A glutamate near the end of a helix, flanked by a leucine and a lysine, is the landmark of this site on a bacterial DUF3795 domain-containing protein. The binder is an antibody Fv. All structures and binding changes described here come from computation, and none is confirmed by measurement.

Target: MTDKMVAFCGICCTDCPAYIATQKDDEVEKRKVAEQWSKFSPEKPPLKPEEVECDGCFSISGRLFNYCKECQIRKCGLEKGVKNCAYCDEYLCDKLEKFFTQFPDVKKNLEEIRRSL

Starting Fv: VH: QVQLVQSGAEVKKPGASVKVSCKASGYTFDYLNISWVRQAPGQGIEWMGWILDNYDEINYAQKVQGRVTMTTDRSTSTAYMDLRSLRSDDTAVYYCARVGIISISGGKPHVTIRVWGQGTTVTVSS VL: DVVMTQSPLSLPVTLGQPASISCRSSQSLVDSEGEIILNWFQQRPGQSPRRLIYKVSERSSGVPDRFSGSGSGTDFTLKISRVEAEDVGFYYCMQNFQEPLTFGGGTKVEIK

Numbering is sequential along each chain, without a standard antibody scheme. In the starting model, the target glutamate, E79, forms salt bridges with heavy-chain R114 and light-chain R51. Heavy-chain CDR-H3 lies along target L78 and E79 and reaches I60, which CDR-H2 also contacts, while CDR-H1 meets target K83 and Y87. Each mutant is made from, and compared with, the best design so far, called the reference.

Per the model, heavy-chain G100R+I101V probably impairs recognition of the target severely. In the reference, these CDR-H3 residues adjoin target L78 and E79: G100 grazes both, while I101 makes backbone hydrogen bonds to both and rests against L78. The mutant cannot be placed reliably. Arginine may crowd this close approach, or valine may cover L78 less well, but the effects are not separable.

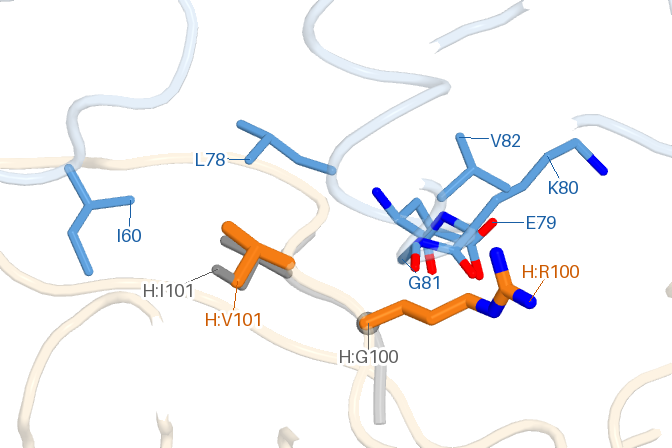
Heavy-chain G100R+I101V is laid onto the reference pose near target L78 and E79, with old side chains gray, new ones orange and target residues blue. Only one of the repeated predictions is pictured each time, with dashes for its possible hydrogen bonds; the text counts only contacts that most of the models share.

For heavy-chain Y55K+I102N+R114Q, the predicted result is approximate parity with the reference, which is retained. The pose shifts. Heavy-chain K55 loses the tyrosine's contacts with target F58 and I60, N102 only brushes target E79, and Q114 hydrogen-bonds to the backbone of target L78 and E79. The E79 and K83 salt bridges disappear, as does the heavy-chain I104 contact with I60. New CDR-H1 contacts with target M5, D55 and K83 may compensate.

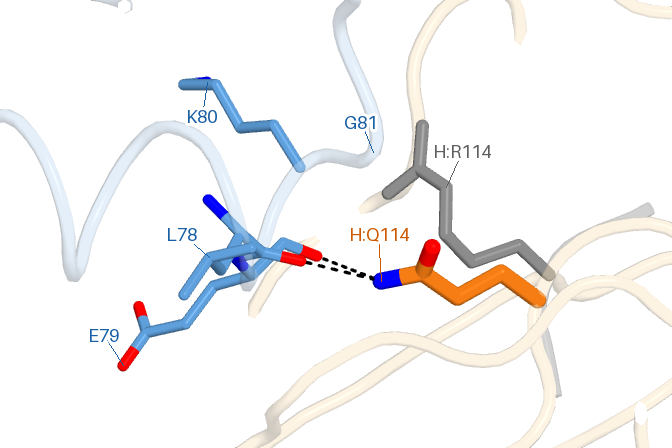
Heavy-chain R114Q is shown near target L78, E79 and K80, with the old binder laid onto the new pose.

If heavy-chain D30P is made, binding is likely to be poorer. The CDR-H1 aspartate lies against target K83 and forms a salt bridge with it, whereas the mutant has no dependable pose. Proline removes the charge and constrains the backbone. Since the previous mutant loses this bridge at no net cost, loop distortion may contribute.

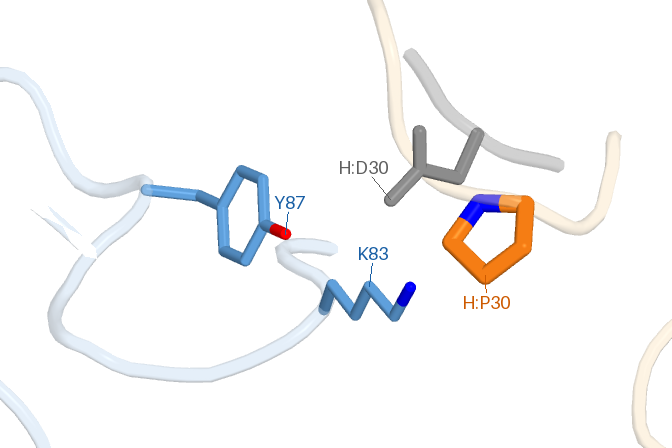
Heavy-chain D30P is laid onto the reference pose beside target K83 and Y87.

For the heavy-chain Y31R mutant, predicted affinity declines. The CDR-H1 tyrosine leans against target K83, and with arginine the placement becomes uncertain. An aromatic ring suits the hydrocarbon stem of a lysine, whereas a second positive charge plausibly repels its tip.

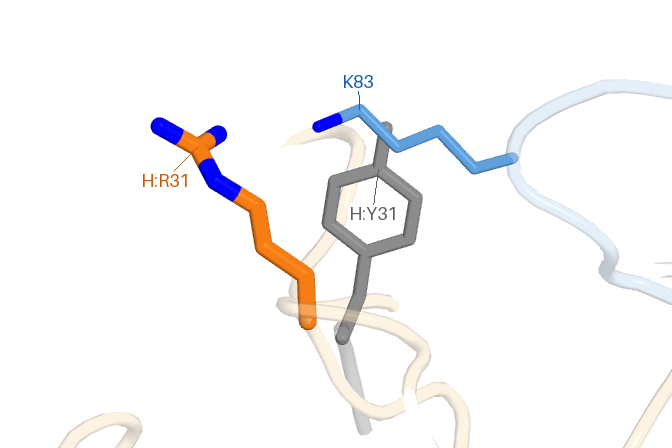
Heavy-chain Y31R is shown beside target K83.

The model indicates that heavy-chain Y31F+V99I probably enhances recognition, and this mutant becomes the reference. F31 preserves the ring contact with target K83, suggesting that the hydroxyl is dispensable. In CDR-H3, V99 has no persistent contact, while the larger I99 just reaches target G81. Either change could supply the gain.

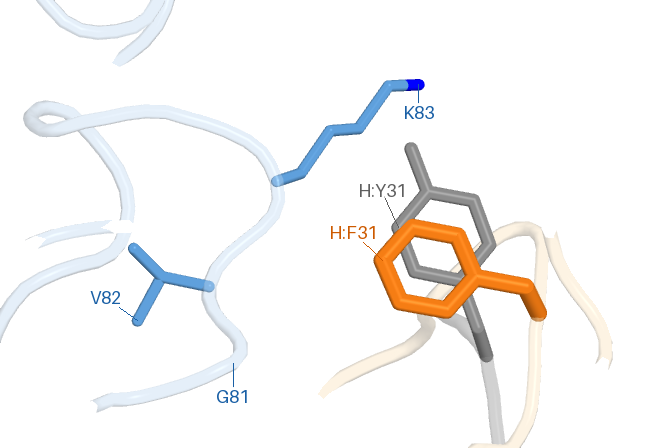
Heavy-chain Y31F is shown with target G81, V82 and K83.

For heavy-chain I104R + light-chain S61K, the computed result is a large loss relative to the reference. Heavy-chain I104, in CDR-H3, makes a nonpolar contact with target I60, and light-chain S61, in CDR-L2, hydrogen-bonds to target E90 in the reference. No reliable complex emerges for the mutant. Arginine seems a poor partner for I60, although the longer lysine could also disrupt the fit at E90 despite its complementary charge.

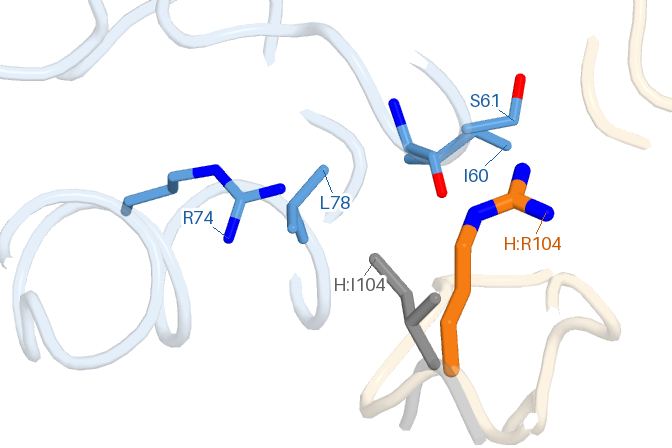
Heavy-chain I104R is laid onto the reference pose near target I60, R74 and L78.

If light-chain F97L is made, binding is likely to be better, and the change is carried forward. Neither side chain at this CDR-L3 position contacts the target consistently. However, heavy-chain F29 now settles against target V82 and Y87. The benefit appears indirect, perhaps through an adjustment of the antibody loops, but the contacts do not reveal the route.

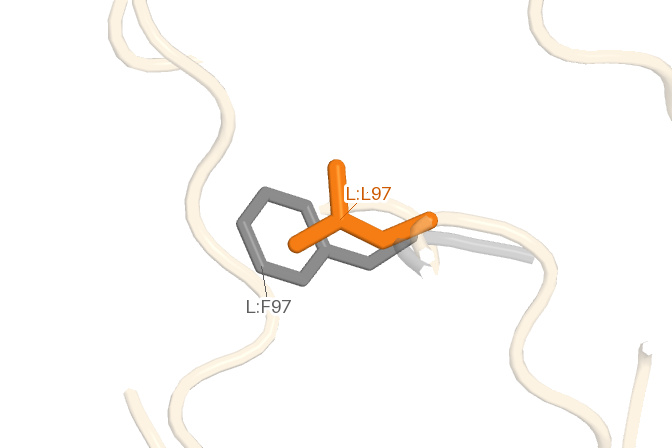
Light-chain F97L is shown, with no target residue close enough to be drawn.

For heavy-chain Y27R+F31Q+I99F + light-chain Y54P, predicted affinity falls steeply. In the reference, heavy-chain Y27 skims target Y87, D89 and L117, F31 rests on target K83, and I99 grazes target G81. Light-chain Y54, in the framework, lies against target E79. The mutant has no well-defined pose. Losing the rings beside K83 and E79 is a plausible cause, as is a framework proline, but no change is isolated.

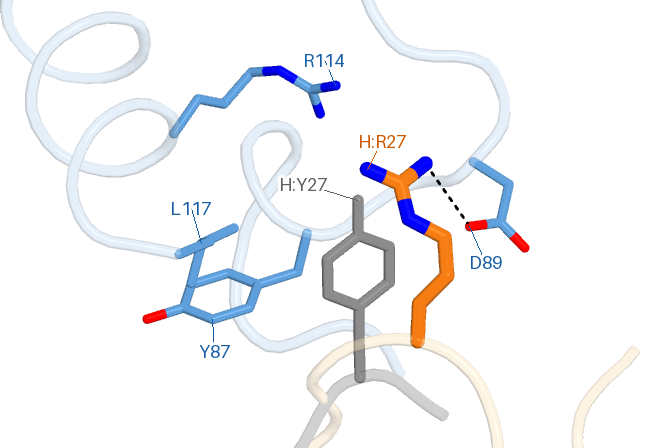
Heavy-chain Y27R is shown near target Y87, D89 and L117.

Per the model, heavy-chain Y27S+G107V probably impairs recognition. Serine gives up the tyrosine's faint contacts with target Y87, D89 and L117, while CDR-H3 position 107 has no lasting contact as glycine or valine. Such small differences explain little. Reduced bulk in CDR-H1 or reduced flexibility in CDR-H3 might alter loop shape.

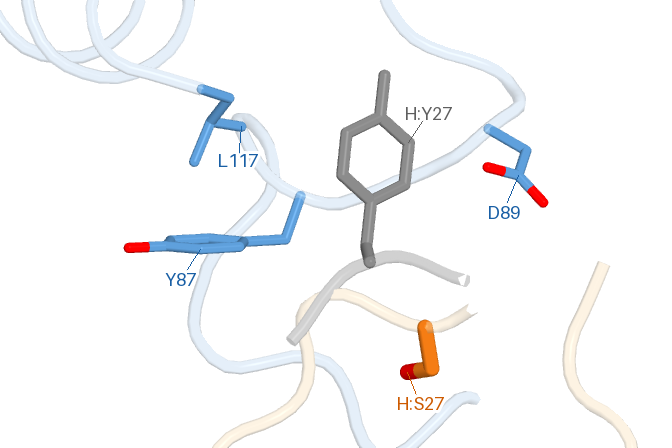
Heavy-chain Y27S is shown near target Y87, D89 and L117.

For heavy-chain F29Y+N54Q+E57I + light-chain I37L, the predicted result is a gain, and all these changes enter the reference. Heavy-chain Y29 maintains the ring contacts with target V82 and Y87. In CDR-H2, Q54 and I57 lightly touch target F58 and I60, respectively, where their predecessors make no regular contact. Light-chain position 37, in CDR-L1, stays out of the interface. Better coverage of the hydrophobic target loop may help, although credit belongs to the set.

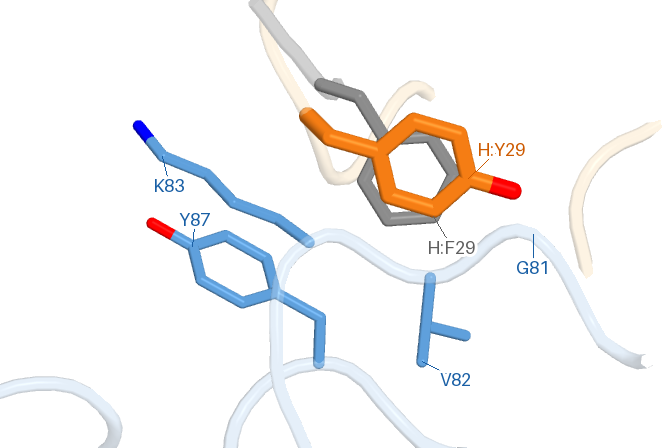
Heavy-chain F29Y is shown with target G81, V82, K83 and Y87.

If heavy-chain I101P+I104V is made, binding is likely to be much poorer. Both isoleucines contact target I60 in the reference, and I101 also engages L78 and hydrogen-bonds through its backbone to L78 and E79. The model finds no convincing placement for the mutant. Proline lacks an amide hydrogen and could disrupt this backbone pairing, while valine offers less reach toward I60.

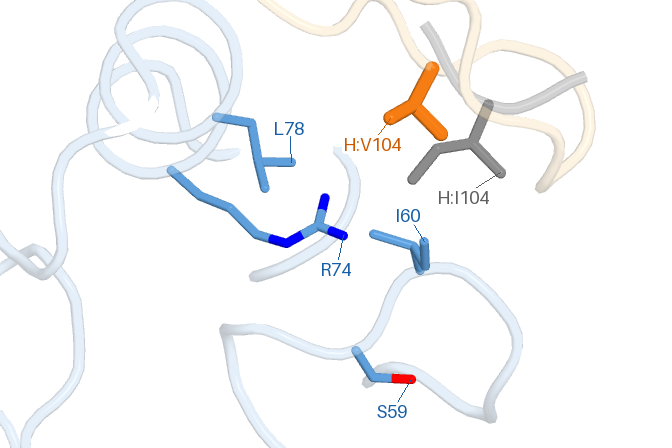
Heavy-chain I104V is laid onto the reference pose near target I60 and L78.

For heavy-chain G100Y + light-chain Y54R, predicted affinity declines sharply. Heavy-chain G100 passes close to target L78, E79 and G81, and light-chain Y54 rests against E79; the mutant's pose is unresolved. Both bulky replacements of G100 accompany large losses, which suggests limited room, although neither is tested alone. Removal of the light-chain ring may also matter, even with a positive charge offered to E79.

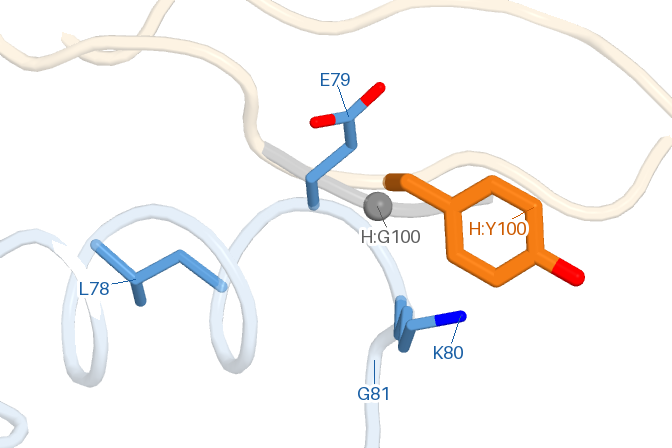
Heavy-chain G100Y is shown near target L78, E79, K80 and G81.

According to the model, heavy-chain I57V+P109G+T112A probably weakens recognition greatly. Each side chain shrinks: V57 loses a slight contact with target I60, G109 only grazes I60 where proline sits against it, and A112 leaves target E79. Elsewhere, heavy-chain Y29 parts from target V82, and light-chain Y54 and S61 part from target E79 and E90. This widespread loosening suggests that the CDR-H3 proline may support loop shape as well as packing.

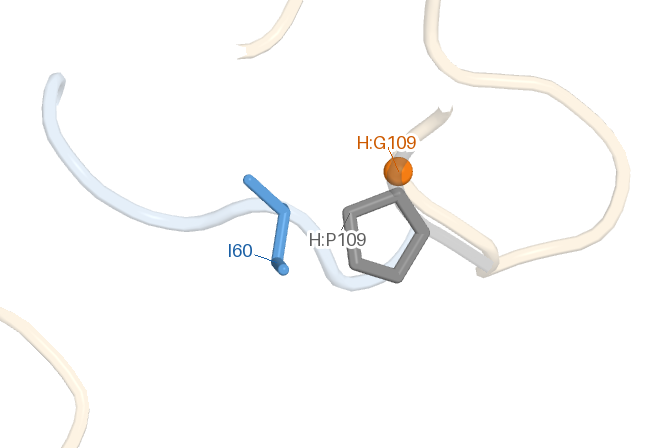
Heavy-chain P109G is shown beside target I60.

For light-chain L38V, the computed result is about level with the reference, which stays in place. Neither residue at this CDR-L1 position engages the target, consistent with tolerance of a conservative change outside the interface.

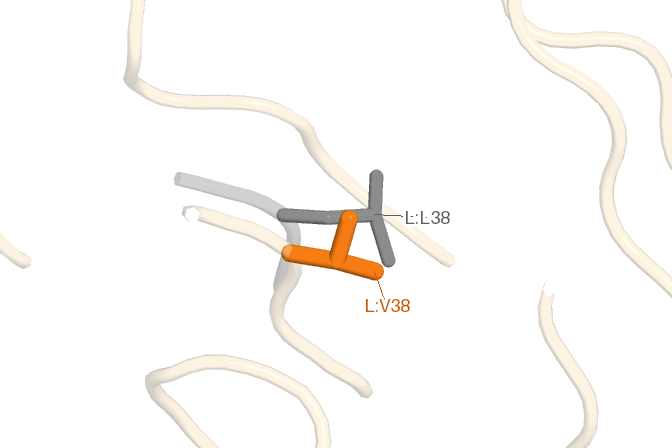
Light-chain L38V is shown, with no target residue near enough to be drawn.

If heavy-chain Y27L+I102V+H110Y is made, binding is likely to be better, and the mutant becomes the reference. V102 keeps the isoleucine's contact with target E79, while positions 27 and 110 have no stable contact before or after. Heavy-chain Y29 and R114 gain hydrogen bonds to the backbone of target G81 and E79, respectively. Meanwhile, heavy-chain R98 loses its bond to the target K80 backbone, and T112 leaves E79. A subtle reseating may underlie the gain, which cannot be assigned to one change.

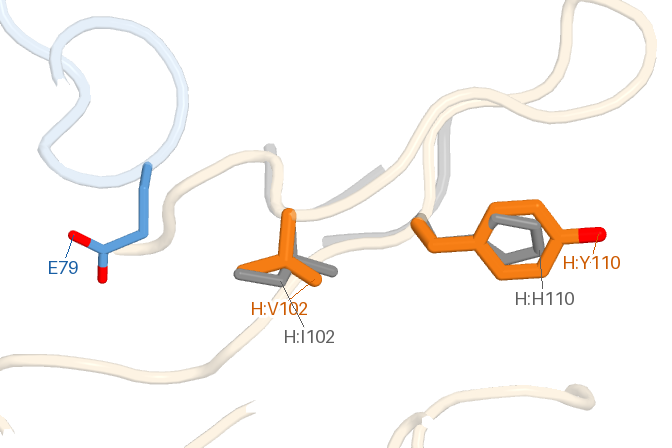
Heavy-chain I102V and H110Y are shown with target E79.

This mutant is the best design overall, with a confidently modelled interface and predicted binding far better than at the start. It carries heavy-chain Y27L+F29Y+Y31F+N54Q+E57I+V99I+I102V+H110Y and light-chain I37L+F97L.

Final Fv: VH: QVQLVQSGAEVKKPGASVKVSCKASGLTYDFLNISWVRQAPGQGIEWMGWILDQYDIINYAQKVQGRVTMTTDRSTSTAYMDLRSLRSDDTAVYYCARIGIVSISGGKPYVTIRVWGQGTTVTVSS VL: DVVMTQSPLSLPVTLGQPASISCRSSQSLVDSEGEILLNWFQQRPGQSPRRLIYKVSERSSGVPDRFSGSGSGTDFTLKISRVEAEDVGFYYCMQNLQEPLTFGGGTKVEIK

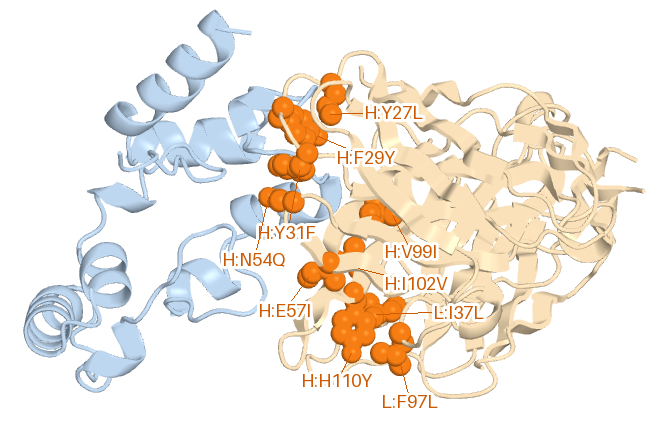
The final complex is shown with the target pale blue, the binder pale orange and side chains that differ from the start as orange spheres.

The predictions favor a binder that follows the backbone of target L78 and E79, with a small residue at heavy-chain 100 and a hydrogen-bonding backbone at I101. Around target E79, the best design places heavy-chain V102 and light-chain Y54 for packing, and heavy-chain R114 and light-chain R51 for salt bridges, although a shifted pose does comparably without those bridges. Target I60 appears to want nonpolar cover from heavy-chain I101, I104, P109 and Y55. At target V82, K83 and Y87, the models favor aromatic rings at heavy-chain 29 and 31, with acidic D30 beside the lysine. Light-chain S61 adds a hydrogen bond to target E90.

The predictions disfavor arginine at heavy-chain 31 and proline at heavy-chain 30. Less certainly, because the evidence comes from combined changes, they disfavor bulk at heavy-chain 100, proline at heavy-chain 101, smaller or charged CDR-H3 side chains against target I60, and loss of the light-chain Y54 ring. The favored changes mostly preserve the central contacts and adjust the residues around them.